Client: The target is the DNA-binding protein YwzG: MKVTKDLVAASATPMVLGILADGESYGYAILRRINELSDGELDWTEGLLYPLLHRLERLGHVESSWQSVPGERRRKYYRITDSGLAELAEQRRQWDTVVSALKAIWVDPGDVRRSTTIPLGGLA

The starting nanobody, numbered sequentially along its chain, is: EVQLVESGGGLVQPGRSLTLSCAASGFISDFLLTGWYRQAPGKQRELVAAIIGRRIYYADSVKGRFTISRDNAKNSIYLQMNSLRPEDTALYYCAADYRNSFVAYWGQGTQVTVSS

Folding the sequences together gives this model.
């Protein structure tokens, strides 16, 4: 089951910046990495990725350069900037807040009594 | 559960140096982000320096004066603070998270006071 468009959009910036924090990369490699990380459940396309990379570059969070790779044609490589690293750190703190709140609300279906839908004593 | 414990804070005169240490209870090689935040009274907490993946970030206010480092063998993260100024006065927190988790771990903080 594919992740919804809204969740993909909400996680897109920290996903790309997180990948680039490990090293510079190019568009197709970024797409492959996202697909690998999600076992295909995050089905990103070039139509999602490249507008995001352009926006991140305009904001100063990434920068790009053309590089020659032996045995391959020239590729546009992207790297995270100092501004992008600060943004990634902020995104991770915000996601920690969201995930922590969701975990506090969600009931583990196999573990806690709070997972029952109604109390046995109801309003009867 | 990861515990982070800061040390090395204190009162120093302007222009002097301090080294902050952060000892971790887990292997720090597994962290995606390890770094130092600071918060002065009445101000927002700010990221001072961090190791994120293979990259290092410094806030503009500390570039050239502060150096972050990591010693995986000692499970420790350091902040070398040179040429300290009164505006560096703050409570300094060590923070970290793992590559496979968004959960951030925070130390209790160590006070740095730069005053004549």
């Amino acid at each position: 089951m594919k992740v919804t468009k809204d969740l993909v959009a909400a996680s897109a910036t920290p996903m790309v910046l997180g990948i680039l924090a490990d090293g510079e990369s190019y568009g197709y490699a970024i797409l492959r990495r996202i697909n690998e990380l999600s076992d295909g459940e995050l089905d990103w396309t070039e139509g999602l990725l490249y507008p995001l990379l352009h926006r991140l570059e305009r904001l100063g969070h990434v920068e790009s350069s053309w590089q020659s790779v032996p045995g391959e044609r020239r590729r546009k490589y992207y790297r995270i900037t100092d501004s992008g690293l600060a943004e990634l750190a902020e995104q991770r703190r915000q996601w920690d807040t969201v995930v922590s709140a969701l975990k506090a609300i969600w009931v583990d279906p196999g573990d806690v009594r709070r997972s029952t839908t109604i109390p046995l004593g109801g309003l009867a | 559960e990861v515990q982070l414990v800061e040390s090395g804070g204190g009162l120093v005169q302007p222009g002097r140096s301090l080294t902050l240490s952060c000892a971790a209870s887990g292997f720090i090689s597994d962290f995606l982000l390890t770094g130092w935040y600071r918060q002065a009274p009445g101000k927002q907490r700010e990221l001072v320096a961090a190791i994120i993946g293979r990259r290092i970030y410094y806030a503009d206010s500390v570039k050239g004066r502060f150096t972050i480092s990591r010693d995986n063998a000692k499970n420790s993260i350091y902040l070398q603070m040179n040429s300290l100024r009164p505006e560096d006065t703050a409570l300094y927190y060590c923070a970290a998270d793992y590559r496979n988790s968004f959960v951030a771990y925070w130390g209790q903080g160590t006070q740095v006071t730069v005053s004549s």

Consultant: All structures and binding effects discussed here are computed, not measured.

Client: The first round changes binder leucine 32 to phenylalanine. In CDR1, the leucine rests against target Arg92. What happens?

Consultant: Predicted affinity rises sharply, and this becomes the reference, the design to beat. Phe32 keeps the Arg92 contact and reaches target Leu88, while CDR3 gains contacts too. The larger ring probably fills space that leucine leaves open.

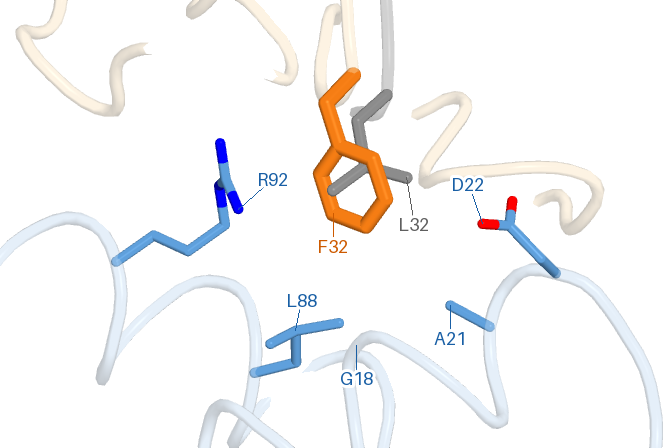
Leucine 32 to phenylalanine, with the old side chain gray, the new one orange, and target residues including Leu88 and Arg92 blue. In every panel, a dashed line is a polar contact in that particular model; the text counts only contacts that most of the models share.

Client: What about phenylalanine 32 to tyrosine, with isoleucine 52 to valine in CDR2? The ring touches target Leu88 and Arg92, the isoleucine target Leu85.

Consultant: That pair ranks far lower. Val52 still meets Leu85, but Tyr32 loses Leu88, and binder Arg54 loses its backbone hydrogen bond to target Ala21. A hydroxyl may suit this nonpolar spot poorly, though either mutation could be responsible.

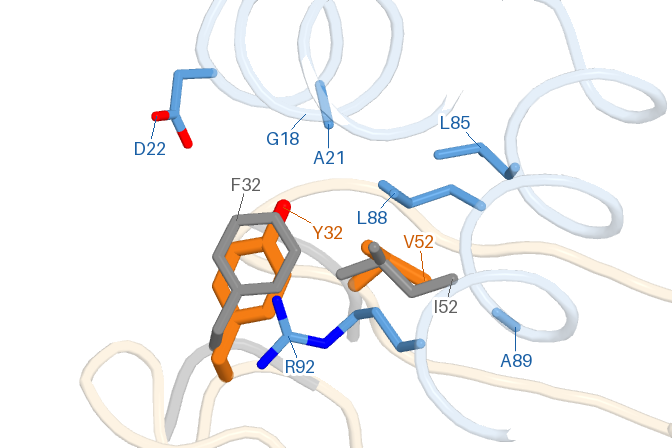
Phenylalanine 32 to tyrosine and isoleucine 52 to valine, near target Leu85, Leu88 and Arg92.

Client: Next come arginine 55 to tyrosine and valine 103 to alanine. The CDR2 arginine contacts target Ala21, Ile80 and Leu85, bonds to the Ile80 backbone and lies near Arg79. The CDR3 valine grazes target Asp96.

Consultant: Predicted affinity increases, and both enter the reference. Tyr55 gives up the hydrogen bond but keeps the packing and adds target Gly23, while Ala103 stays peripheral. Removing a positive charge beside target Arg79 plausibly helps, although neither mutation is tested alone.

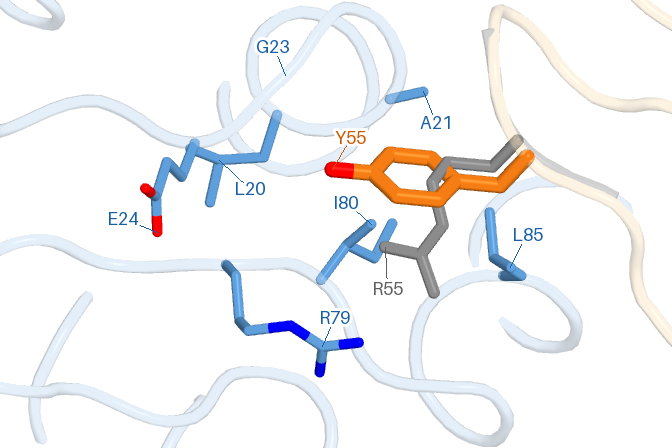
Arginine 55 to tyrosine, among target Ala21, Gly23, Arg79, Ile80 and Leu85.

Client: And arginine 99 to isoleucine with phenylalanine 102 to tyrosine, both in CDR3? The arginine forms a salt bridge with target Asp22, and the ring lies against target Arg92, Trp95, Asp96 and Val99.

Consultant: Together they are computed to be strongly unfavorable. The salt bridge disappears, and Tyr102 retains only target Val99. Losing a charge pair and making a packed ring more polar could each contribute.

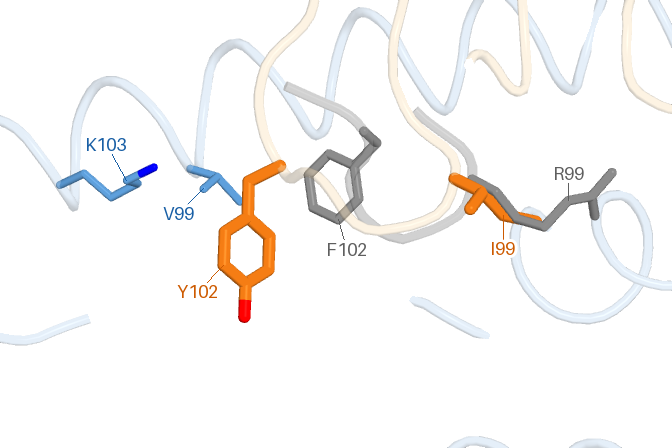
Phenylalanine 102 to tyrosine and arginine 99 to isoleucine, with the old binder laid onto the new pose near target Val99 and Lys103.

Client: How does tyrosine 98 to proline fare? This CDR3 residue hydrogen-bonds to target Arg92 through its backbone.

Consultant: Predicted affinity is essentially unchanged, so the reference stays. Pro98 preserves that bond, and contacts elsewhere are both gained and lost. The tyrosine ring seems dispensable.

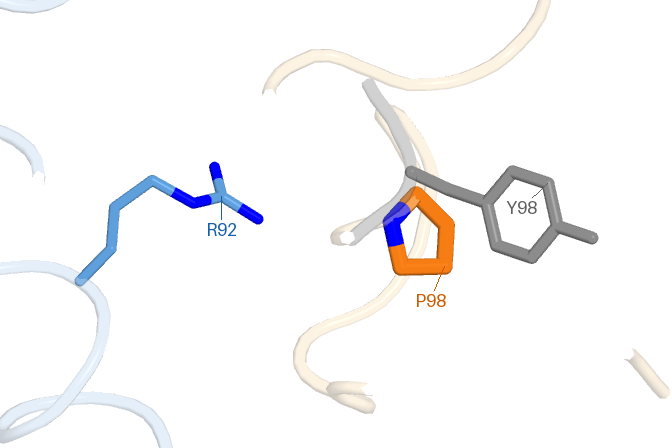
Tyrosine 98 to proline, beside target Arg92.

Client: Suppose tyrosine 98 to proline comes with alanine 104 to serine. That CDR3 alanine touches target Arg93, and its backbone bonds to target Asp96.

Consultant: This version ranks higher, and both mutations carry forward. Ser104 hydrogen-bonds to target Arg92, Arg93 and Asp96. Binder Tyr37 gains a bond to Arg93 and binder Ala103 a backbone bond to Arg92, while Pro98 has no lasting contact. Since proline alone is neutral, the gain probably comes from placing a small hydroxyl among charged residues, perhaps with the proline's help.

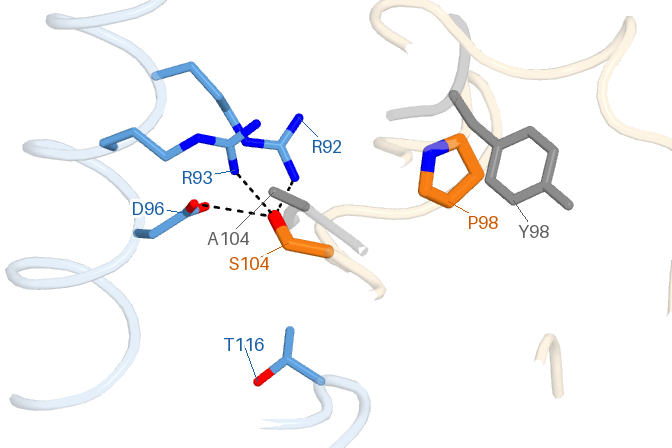
Alanine 104 to serine and tyrosine 98 to proline, with target Arg92, Arg93 and Asp96.

Client: Then take serine 104 to asparagine, replacing that hydroxyl, and aspartate 97 to arginine. The CDR3 aspartate touches target Arg92 and pairs with the charge of Arg93.

Consultant: Predicted affinity falls steeply. The binder cannot be placed reliably, so its new contacts are unknown. A positive charge facing the target's arginines is a likely cause, but asparagine may also interfere.

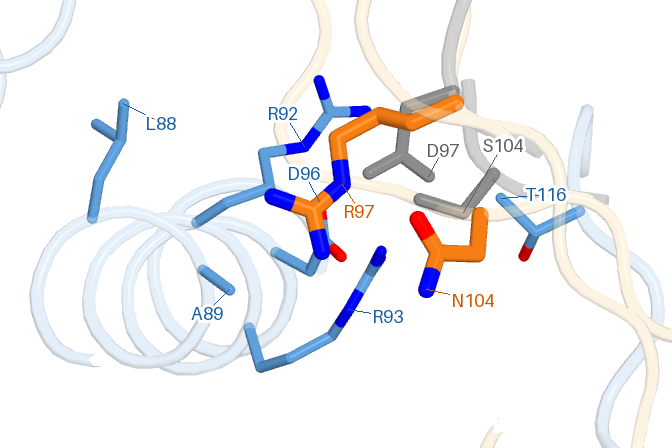
Aspartate 97 to arginine and serine 104 to asparagine, laid onto the earlier pose near target Arg92, Arg93 and Asp96.

Client: What of leucine 33 to aspartate with arginine 54 to leucine? The CDR1 leucine meets target Ala89. The CDR2 arginine lies along target Asp22 and Gly23, bonding to the backbones of Ala21 and Asp22.

Consultant: The design ranks far below the reference. Asp33 only brushes the target, and Leu54 keeps the Ala21 bond but loses the Asp22 bond and the Gly23 contact. The cost may combine lost nonpolar packing at 33 with lost polar contact at 54.

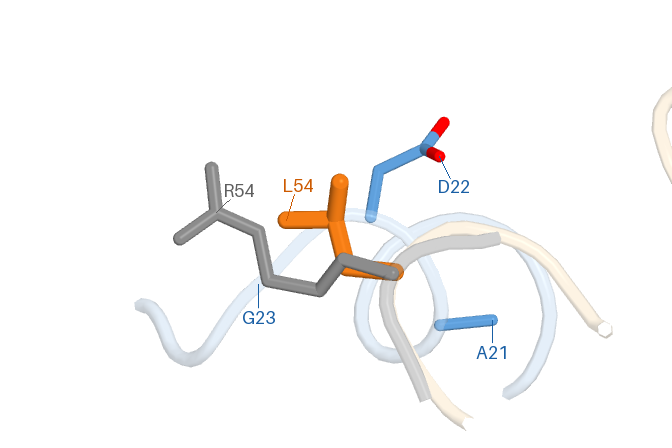
Arginine 54 to leucine, beside target Ala21, Asp22 and Gly23.

Client: Now tyrosine 55 to tryptophan, alone. The tyrosine sits against target Ala21, Gly23, Ile80 and Leu85.

Consultant: There is a large decrease in predicted affinity. Trp55 keeps those partners, adds target Arg79 and bonds to the backbones of target Leu20 and Ala21. Binder Phe102 loses target Arg92, but the contacts do not really explain so large a drop.

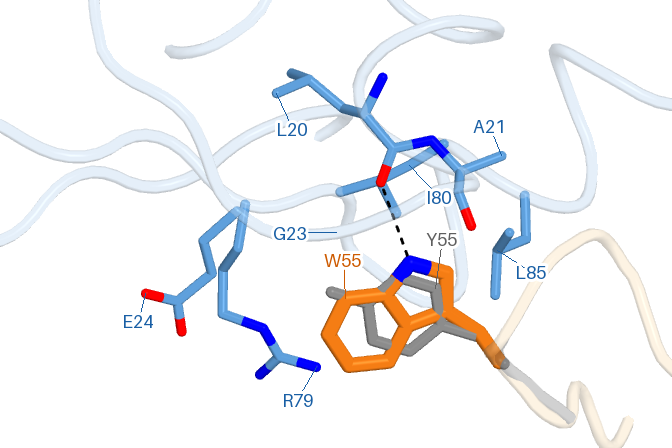
Tyrosine 55 to tryptophan, among target Leu20, Ala21, Arg79 and Ile80.

Client: How about phenylalanine 102 to leucine with serine 104 to isoleucine? The ring spans the target helix from Arg92 to Val99, and the serine bonds to target Arg92, Arg93 and Asp96.

Consultant: The combination is computed to be unfavorable. Leu102 hardly reaches the helix, and Ile104 touches Arg93 and Asp96 without hydrogen bonds. The salt bridge from binder Asp97 goes too. Reduced coverage and a disrupted polar network may both matter.

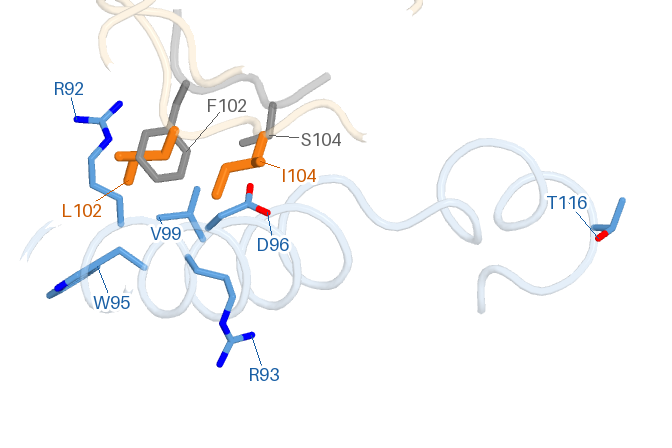
Phenylalanine 102 to leucine and serine 104 to isoleucine, with target Arg92, Arg93, Trp95 and Asp96.

Client: The next round pairs leucine 33 to glutamate with tyrosine 57 to valine. The leucine contacts target Ala89, and the CDR2 tyrosine covers target Asp82, Leu85 and Ala86.

Consultant: It ranks much lower, with no dependable binding geometry to inspect. My inference is that adding a charge and removing a ring undermines packing along this largely nonpolar stretch of helix.

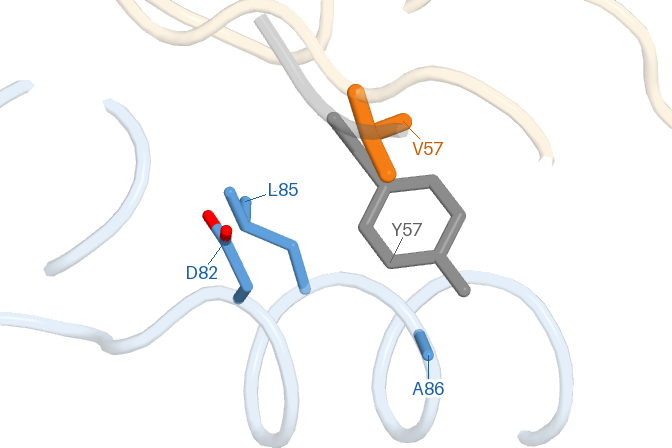
Tyrosine 57 to valine, with target Asp82, Leu85 and Ala86.

Client: And tyrosine 55 to methionine with aspartate 97 to tryptophan? These replace the ring between target Gly23 and Ile80 and the charge partner of target Arg93.

Consultant: Predicted affinity decreases greatly. Met55 loses Gly23, while Trp97 touches target Ala89 and Arg92 but cannot form the salt bridge. Binder Leu33 and Tyr37 lose contacts as well. I suspect the bulk and missing charge at 97, though methionine may share the blame.

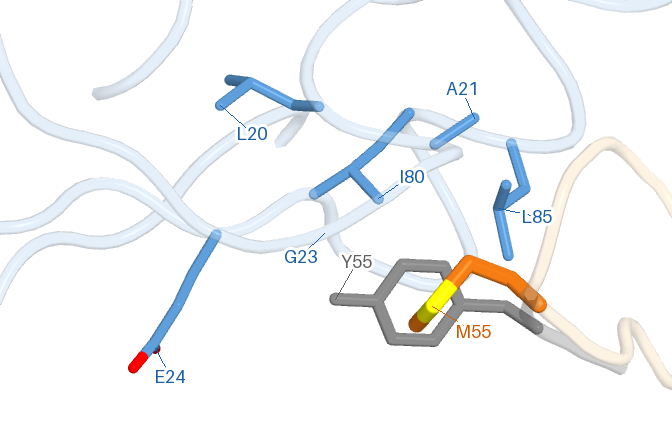
Tyrosine 55 to methionine, near target Ala21, Gly23, Ile80 and Leu85.

Client: What follows from arginine 99 to asparagine and tyrosine 105 to isoleucine? The arginine pairs with target Asp22, while the CDR3 tyrosine has no consistent target partner.

Consultant: They are computed to be highly unfavorable. Neither new residue holds a target contact, and the links from binder Asp97 to target Arg93 and binder Ser104 to target Asp96 vanish. Both rounds removing Arg99 fare badly, suggesting its salt bridge matters, but each includes another mutation. Tyr105 might support the loop's shape.

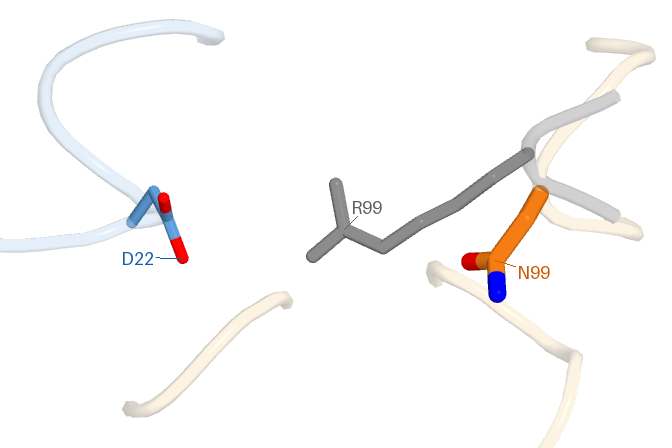
Arginine 99 to asparagine, beside target Asp22.

Client: Consider tyrosine 55 to arginine with alanine 103 to threonine. The tyrosine's partners include target Gly23 and Ile80, and the alanine's backbone bonds to target Arg92.

Consultant: Predicted affinity falls. Arg55 regains its bond to the Ile80 backbone but misses Gly23, and Thr103 loses the Arg92 bond. This fits a preference for tyrosine at 55, although position 103 again changes alongside it.

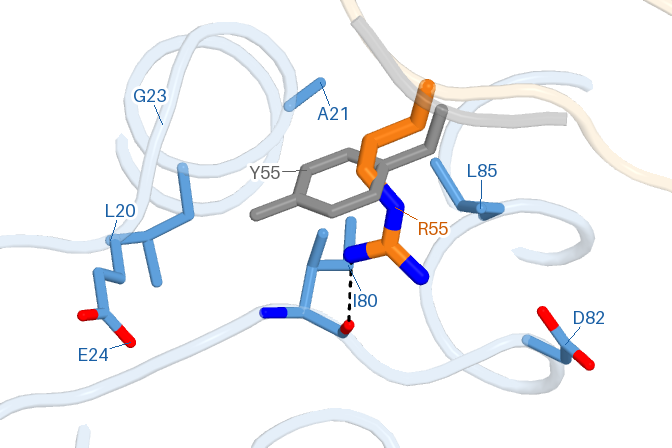
Tyrosine 55 to arginine, among target Ala21, Gly23, Ile80 and Leu85.

Client: What does serine 104 to threonine do to the hydrogen bonds with target Arg92, Arg93 and Asp96?

Consultant: The design ranks about level, and the reference keeps serine. Thr104 bonds only to Asp96, so a small hydroxyl side chain may be enough without direct bonds to the arginines.

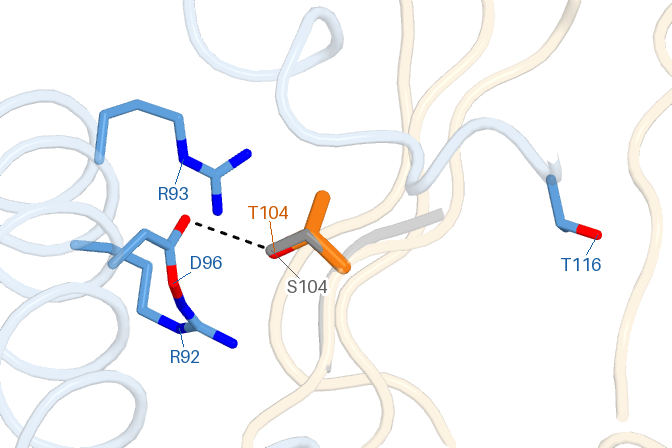
Serine 104 to threonine, with target Arg92, Arg93 and Asp96.

Client: And isoleucine 52 to leucine with aspartate 97 to histidine? The isoleucine touches target Leu85, while the aspartate contacts target Arg92 and bridges to Arg93.

Consultant: Here predicted affinity falls a long way, and the binder shifts position. Leu52 still meets Leu85. His97 touches Arg92 and bonds to target Asp96, but Arg93 loses its salt bridge and its bonds from binder Tyr37 and Ser104. Every replacement of Asp97 accompanies a large loss, which points to its charge, though none is isolated.

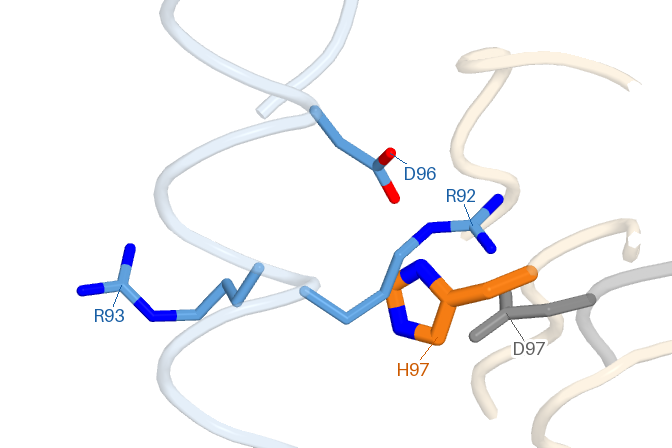
Aspartate 97 to histidine, near target Arg92, Arg93 and Asp96.

Client: What about arginine 54 to lysine? The arginine lies along target Asp22 and Gly23 and bonds to the Ala21 and Asp22 backbones.

Consultant: Predicted affinity holds roughly steady, and arginine stays. Lys54 keeps everything except the Asp22 hydrogen bond, which therefore seems dispensable. A long, positive side chain beside that acidic residue may suffice.

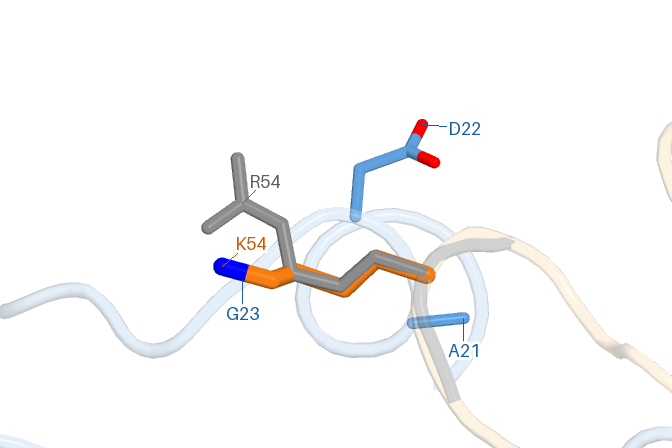
Arginine 54 to lysine, beside target Ala21, Asp22 and Gly23.

Client: Which design comes out best overall?

Consultant: The reference from round six, which ranks far above the start and has a confidently predicted interface. It carries leucine 32 to phenylalanine, arginine 55 to tyrosine, tyrosine 98 to proline, valine 103 to alanine and alanine 104 to serine.

Its sequence is: EVQLVESGGGLVQPGRSLTLSCAASGFISDFFLTGWYRQAPGKQRELVAAIIGRYIYYADSVKGRFTISRDNAKNSIYLQMNSLRPEDTALYYCAADPRNSFASYWGQGTQVTVSS

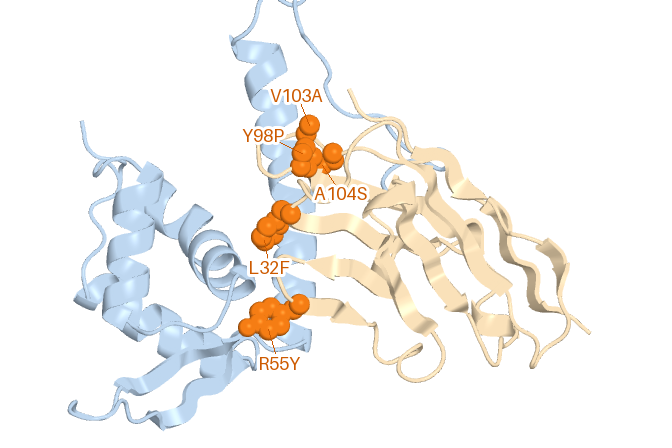
The final complex, with the target pale blue, the binder pale orange and side chains that differ from the start as orange spheres.

Client: So what does this target want from a binder?

Consultant: The predictions favor aromatic and nonpolar side chains over target Ala21, Ile80, Leu85, Leu88 and Ala89. Binder Phe32 has the clearest support, with Leu33, Ile52, Tyr55 and Tyr57 completing that surface and Phe102 covering the helix near target Trp95.

They also favor complementary charges: binder Asp97 against target Arg93, binder Arg99 against target Asp22, and arginine or lysine at binder position 54. Position 104 suits serine or threonine near target Asp96, while 98 tolerates proline. In the binder's framework, Lys63 pairs with target Asp82, and Tyr37 and Trp106 meet target Arg93, though none of these is varied.

The predictions argue directly against tryptophan at 55, despite its extra contacts. Less certainly, because the mutations come in pairs, they disfavor acidic residues at 33, tyrosine at 32 or 102, smaller side chains at 57 or 102, and giving up the charges at 97 and 99.